A lysine on one strand of the target, a bacterial OB-fold nucleic acid binding domain-containing protein, lay where all three binding loops of a nanobody met. Every structure and binding effect described here was predicted by computer rather than measured.

Target sequence: MALAACVILWTIPAIAHHSFAAEFDANKPVTMKGFVTKVEWTNPHVWFYINVKNQDGTTSNWGFEMGPPHGLQARGWKRETMKLGDEVIVAGTLAKNGSNRGNARTVTMASTGQKLGAGSSEAETP

Starting nanobody: EVQLVESGGGLVQPGRSLTLSCAASGFTISSKAMGWYRQAPGKQRELVAAILNSVTVYADSVKGRFTISRDNAKNSIYLQMNSLRPEDTALYYCALGKGNIILLTERDFAYWGQGTQVTVSS

Backbone model:
Amino acid sequence: MALAACVILWTIPAIAHHSFAAEFDANKPVTMKGFVTKVEWTNPHVWFYINVKNQDGTTSNWGFEMGPPHGLQARGWKRETMKLGDEVIVAGTLAKNGSNRGNARTVTMASTGQKLGAGSSEAETP
Amino acid sequence: EVQLVESGGGLVQPGRSLTLSCAASGFTISSKAMGWYRQAPGKQRELVAAILNSVTVYADSVKGRFTISRDNAKNSIYLQMNSLRPEDTALYYCALGKGNIILLTERDFAYWGQGTQVTVSS
């Protein structure tokens, strides 16, 4: 009876492979401003990339994950809301692996001050 | 020459308010990352608040009580401190970043003022 059945319940790692807690560190907040270089408006997550000026005057390219297109549209996003060359301010959290990547919680358009929620439902679940 | 001059500190009773000012010269502060840090005796300097364009960030210990703002015409930032507590006693510094990355650490800021003392006596 039973012990073999309990082992099977712990073998669902593939679905949990893309959890917010596995990829991003809620204890490493970041806020940065840069110019959009690419937008990947696709499922299951929108990605966008910005060029950011570092303190030493060099430029780094940063990639940010957002929620899926459907959820973003419910928050006021359109495919065209963020265009190549737009200056944006991104608030979010850094990737755990030390890469130039993060998860965006909010995006503010520098030209208008318009602020849009960007986080996925996964980022909002404890 | 970049200069940041803090003012507005003083001795106040708990529960009172103060407004700190930071006047900048030698650069234009619009679109720059700027912030307020504080250091109490025997403690490390800590972030209080930062601003980048219209986006503001606050330490948890001051959220709801302190407000950072910027006046581009006066080339100044401000810290409105309400409901002051004895643990807010510290030397308060204005800081300016050269880049546009704010990781909420001192490494994000290249220029610092000399500070203005805030003392909240209980």

Numbering runs sequentially along each chain, not by an antibody scheme. The lysine, target K33, touched binder S31 in CDR1, L52 and N53 in CDR2, and N100 in CDR3. CDR3 also paired its backbone with the target's strands and reached the target's loop residue Q55.

The first trial made I101F in CDR3, where the isoleucine had rested against target M32 and V52. The predicted effect was strongly negative, and the nanobody could no longer be placed reliably. The aromatic ring was probably too bulky for this spot.

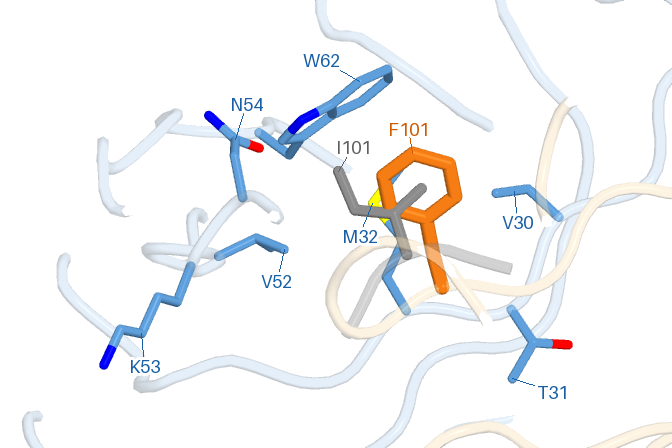
I101F, with the old side chain in gray, the new one in orange, and target residues including M32, V52 and W62 in blue. Only one of the repeated predictions is pictured each time, with dashes for its possible hydrogen bonds; some don't hold up in repeat predictions, and the text doesn't count them.

I101A put a methyl side chain at the same contact with target M32 and V52. This also had a strongly negative predicted effect and gave no dependable binding mode. Together, the two results suggested that the position needed enough hydrocarbon to fill the space, in a shape close to isoleucine's.

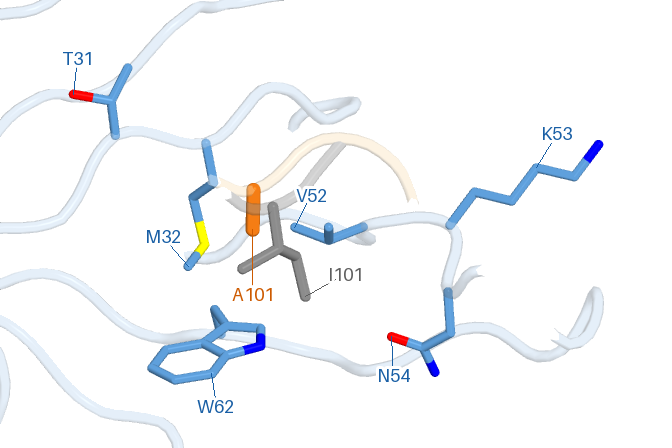
I101A beside target M32, V52 and W62.

R107Q replaced a CDR3 arginine that made a backbone hydrogen bond to target Q55. The predicted effect was neutral, and the starting design was retained. The glutamine had no lasting contact, and binder I102 stopped packing against target T31, so neither interaction seemed decisive.

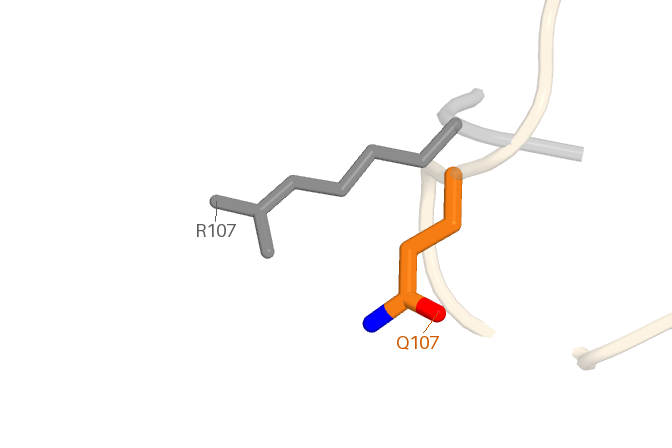
R107Q, with no target residue near enough to be drawn.

N100Q lengthened a CDR3 residue that leaned on target K33 and paired backbone to backbone with target K33 and K53. With another neutral predicted effect, it was not carried forward. Glutamine kept these contacts, as main-chain bonding would allow. Packing on target T31 was gained by binder V57 and lost by binder I102.

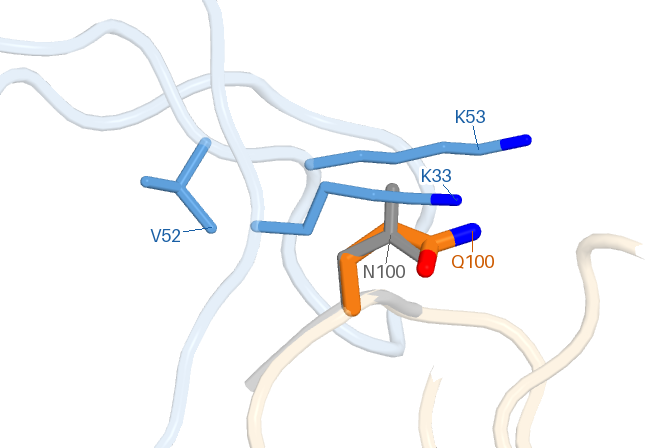
N100Q with target K33, V52 and K53.

S31T+R107K altered a CDR1 serine and the CDR3 arginine, which made backbone hydrogen bonds to target K33 and Q55, respectively. The predicted effect was positive, making this the best design so far. Both bonds persisted, so the contacts did not explain the gain, and neither change could be credited alone.

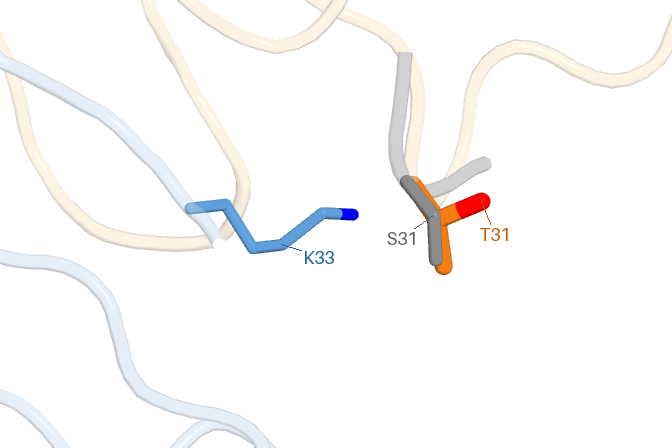
Binder S31T next to target K33.

On that background, L52G removed a CDR2 side chain lying against target M32 and K33. The trial had a strongly negative predicted effect. No convincing complex emerged, probably because glycine gave up nonpolar packing and made the loop more flexible.

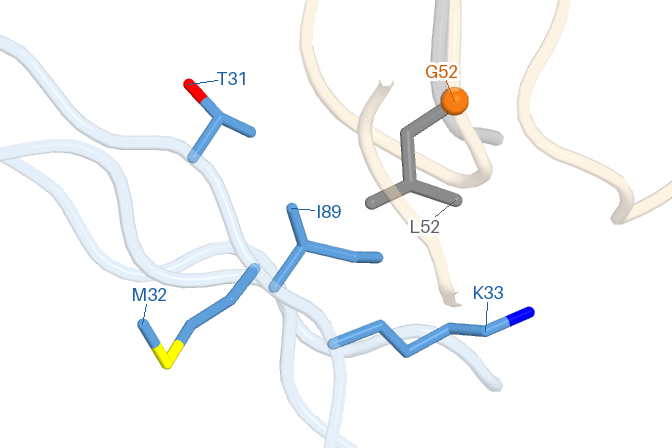
L52G laid onto the earlier design's pose, with target T31, M32, K33 and I89.

L103R put a charged side chain in place of a CDR3 leucine then touching target V30 and L94. Its predicted effect was positive, and it joined the best design so far. The arginine only grazed target P29, V30, W62 and L94, which left the gain unexplained, although later models settled it against V30 and L94. Its hydrocarbon stem may have covered this patch while its charged tip stayed in water.

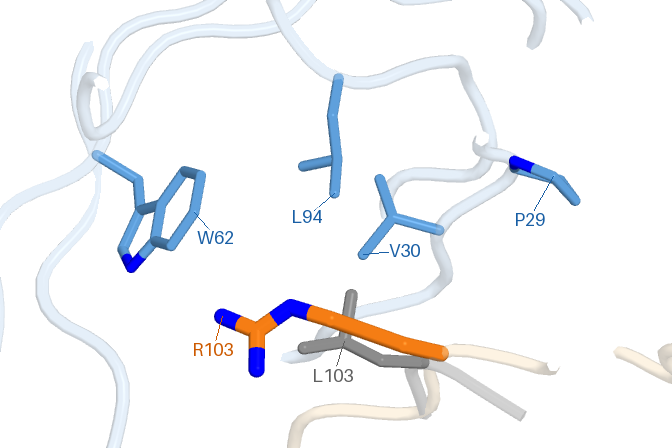
L103R among target P29, V30, W62 and L94.

N53R+K98R changed two loops at once. In CDR2, N53 had hydrogen-bonded to target K33 and packed against K33 and I89; in CDR3, K98 had touched target Q55. The predicted effect was strongly negative, and the binding mode became uncertain. A long, positive side chain beside target K33 was a plausible cause, but the changes were not tested separately.

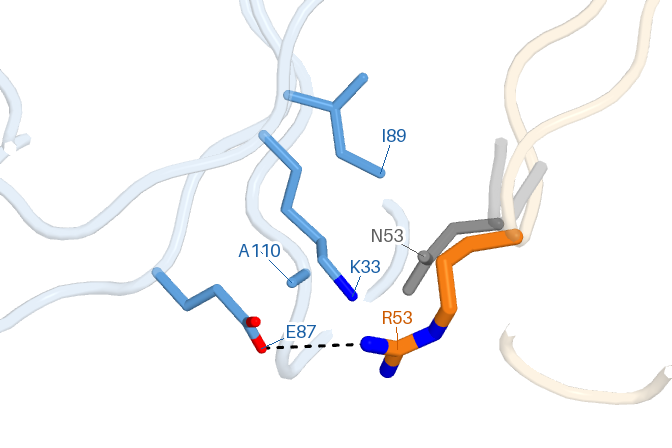
N53R with target K33, E87, I89 and A110.

A110D replaced a CDR3 alanine that had no consistent contact with the target. A positive predicted effect carried it into the best design so far. The aspartate hydrogen-bonded to target Q55 and packed against it, while binder K98 lost its packing there and binder I101 reached target W62. A carboxylate readily accepts a hydrogen bond from an amide, and this added bond probably helped secure CDR3 to the target's loop.

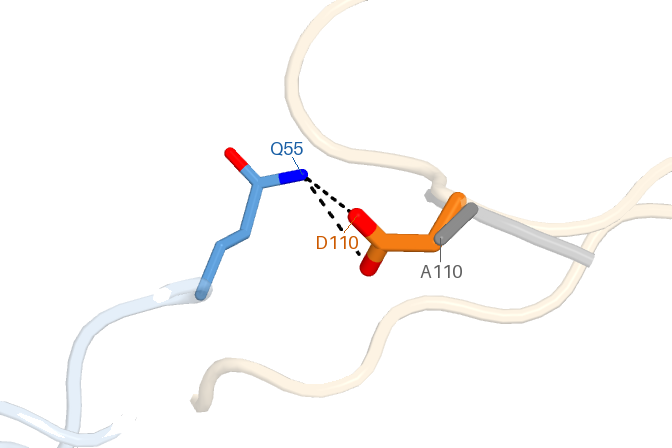
Binder A110D beside target Q55.

N100E brought an acid to the CDR3 position that rested on target K33 and paired with the backbone of K33 and K53. Here the predicted effect was strongly negative. The glutamate kept the pairing, packed against both lysines and even formed a salt bridge with K33. However, it also lay near the negatively charged target E87, and binder I101 lost its contact with target W62. Repulsion and poorer packing may have outweighed the salt bridge, which would fit the tolerance of uncharged glutamine here.

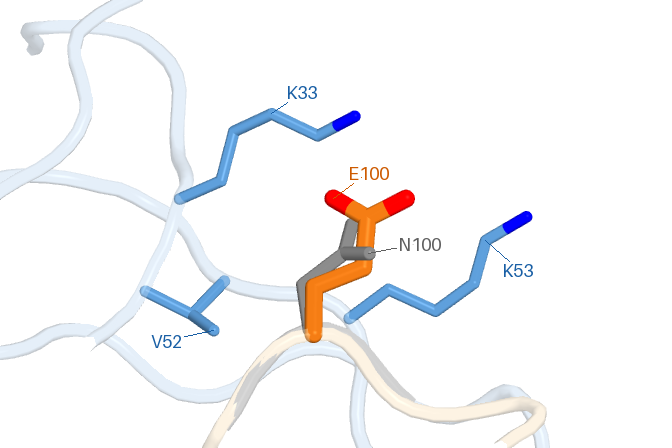
N100E with target K33, V52 and K53.

N53E+L104M replaced the CDR2 asparagine that contacted target K33 and I89, along with a CDR3 leucine resting on target P29. The pair had a negative predicted effect. Methionine still touched P29, while glutamate traded the hydrogen bond to K33 for a salt bridge and came close to target E87. Binder D108 also lost its backbone bond to target Q55. Repulsion from E87 was again a possible reason, though a cost from the methionine could not be excluded.

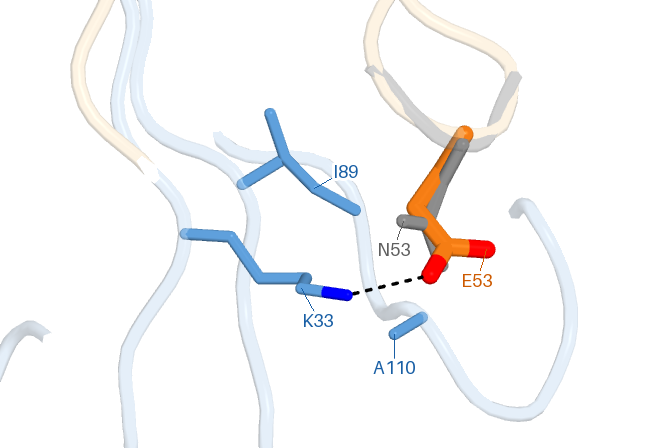
N53E near target K33, I89 and A110.

D108N removed the charge from a CDR3 residue with a backbone hydrogen bond to target Q55. The predicted effect was essentially neutral, and aspartate stayed. The asparagine merely brushed Q55, binder K107 lost its bond to that residue, and binder R103 came away from target V30. These contacts apparently contributed little, or their loss was offset.

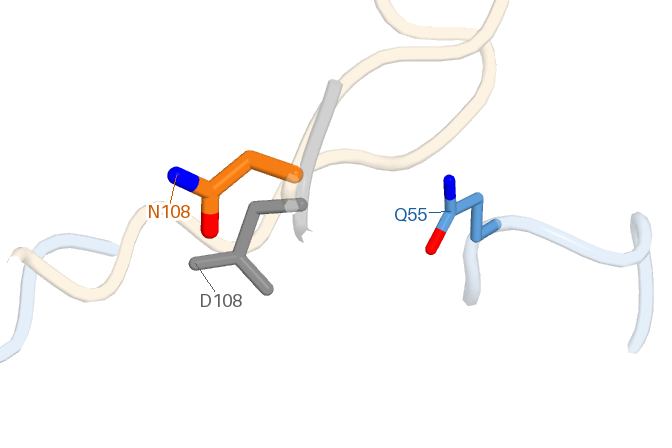
D108N beside target Q55.

N100P+I102G changed the CDR3 residues that paired with the target's backbone, N100 at K33 and K53 and I102 at T31. A strongly negative predicted effect followed, with no trustworthy placement of the nanobody. Proline lacks a backbone amide hydrogen and glycine loosens a strand, so either could have disrupted the pairing.

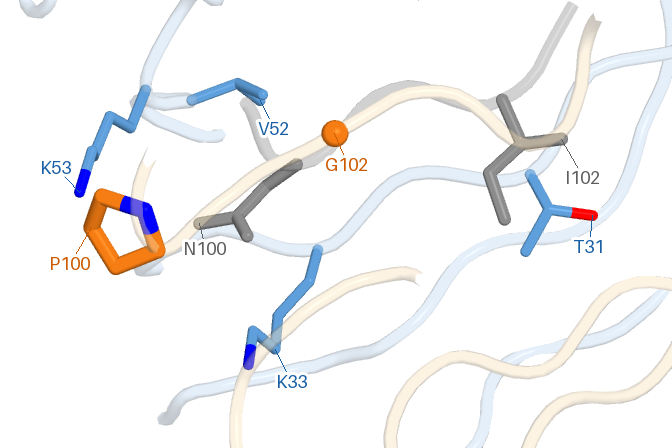
N100P+I102G laid onto the earlier design's pose, with target T31, K33, V52 and K53.

K98L+R103F exchanged two charged CDR3 residues for hydrophobic ones. The lysine had only skimmed target K53, N54 and Q55, whereas the arginine lay against target V30 and L94. The predicted effect was strongly negative. Leucine made slight contact with Q55, and phenylalanine packed against target V30, W62 and L94, but binder I101 lost its hold on W62. The ring may have displaced this neighbour, although the loss could not be assigned to either change.

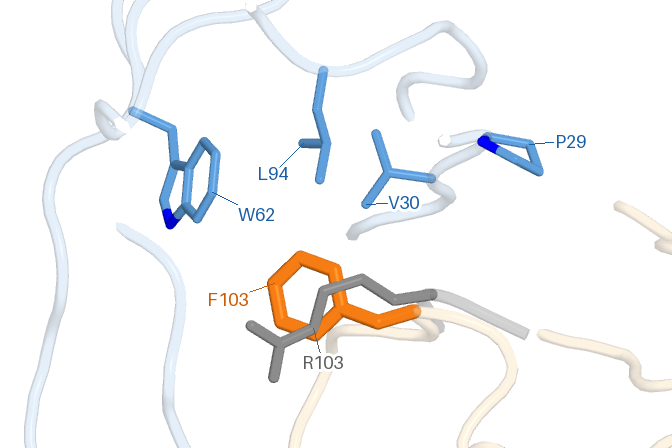
R103F among target P29, V30, W62 and L94.

V57H replaced a CDR2 valine that sat against target T31. Its predicted effect was negative. Histidine found no stable contact, and binder R103 no longer packed against target V30. The larger, more polar ring probably fitted less well than the compact valine.

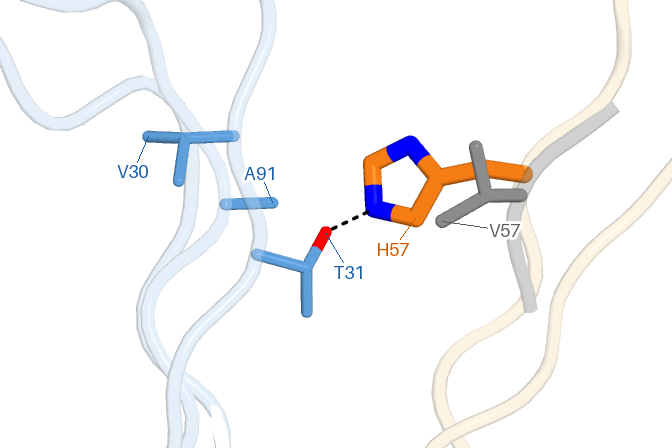
V57H with target V30, T31 and A91.

The best design overall was S31T+L103R+R107K+A110D. Relative to the start, the combined predicted effect was strongly positive, and the interface was modelled with confidence.

Final nanobody: EVQLVESGGGLVQPGRSLTLSCAASGFTISTKAMGWYRQAPGKQRELVAAILNSVTVYADSVKGRFTISRDNAKNSIYLQMNSLRPEDTALYYCALGKGNIIRLTEKDFDYWGQGTQVTVSS

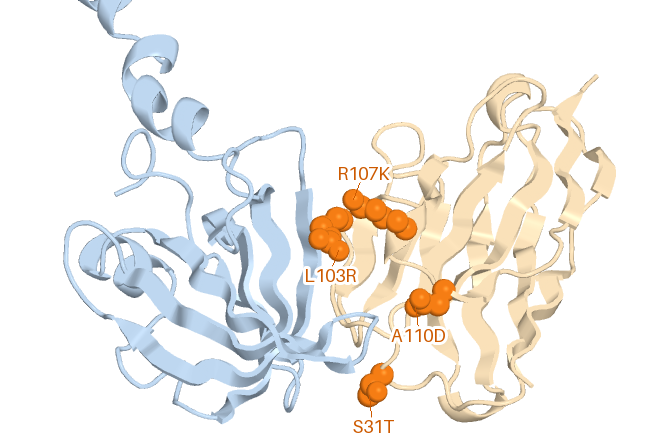
The final complex, with the target in pale blue, the nanobody in pale orange, and side chains that differ from the start as orange spheres.

The predictions favored a binder whose CDR3 paired with the target's backbone through positions 100 and 102, with an uncharged amide side chain at 100. Between them, isoleucine at 101 suited target M32, V52 and W62 far better than alanine or phenylalanine. In CDR2, the preferred residues were leucine at 52 against target M32 and K33, asparagine at 53 bonded to K33, and compact valine at 57 on target T31. Arginine was favored over leucine at binder position 103, as was an aspartate at 110 that could bond to target Q55, while binder T31 and K107 were supported only as a pair. The models argued against removing the side chain at 52 and against combining proline and glycine in the paired segment. They also disfavored variants that placed a charge at 53 or 100, since a base at 53 would face target K33, and an acid drawn to that lysine also approached target E87.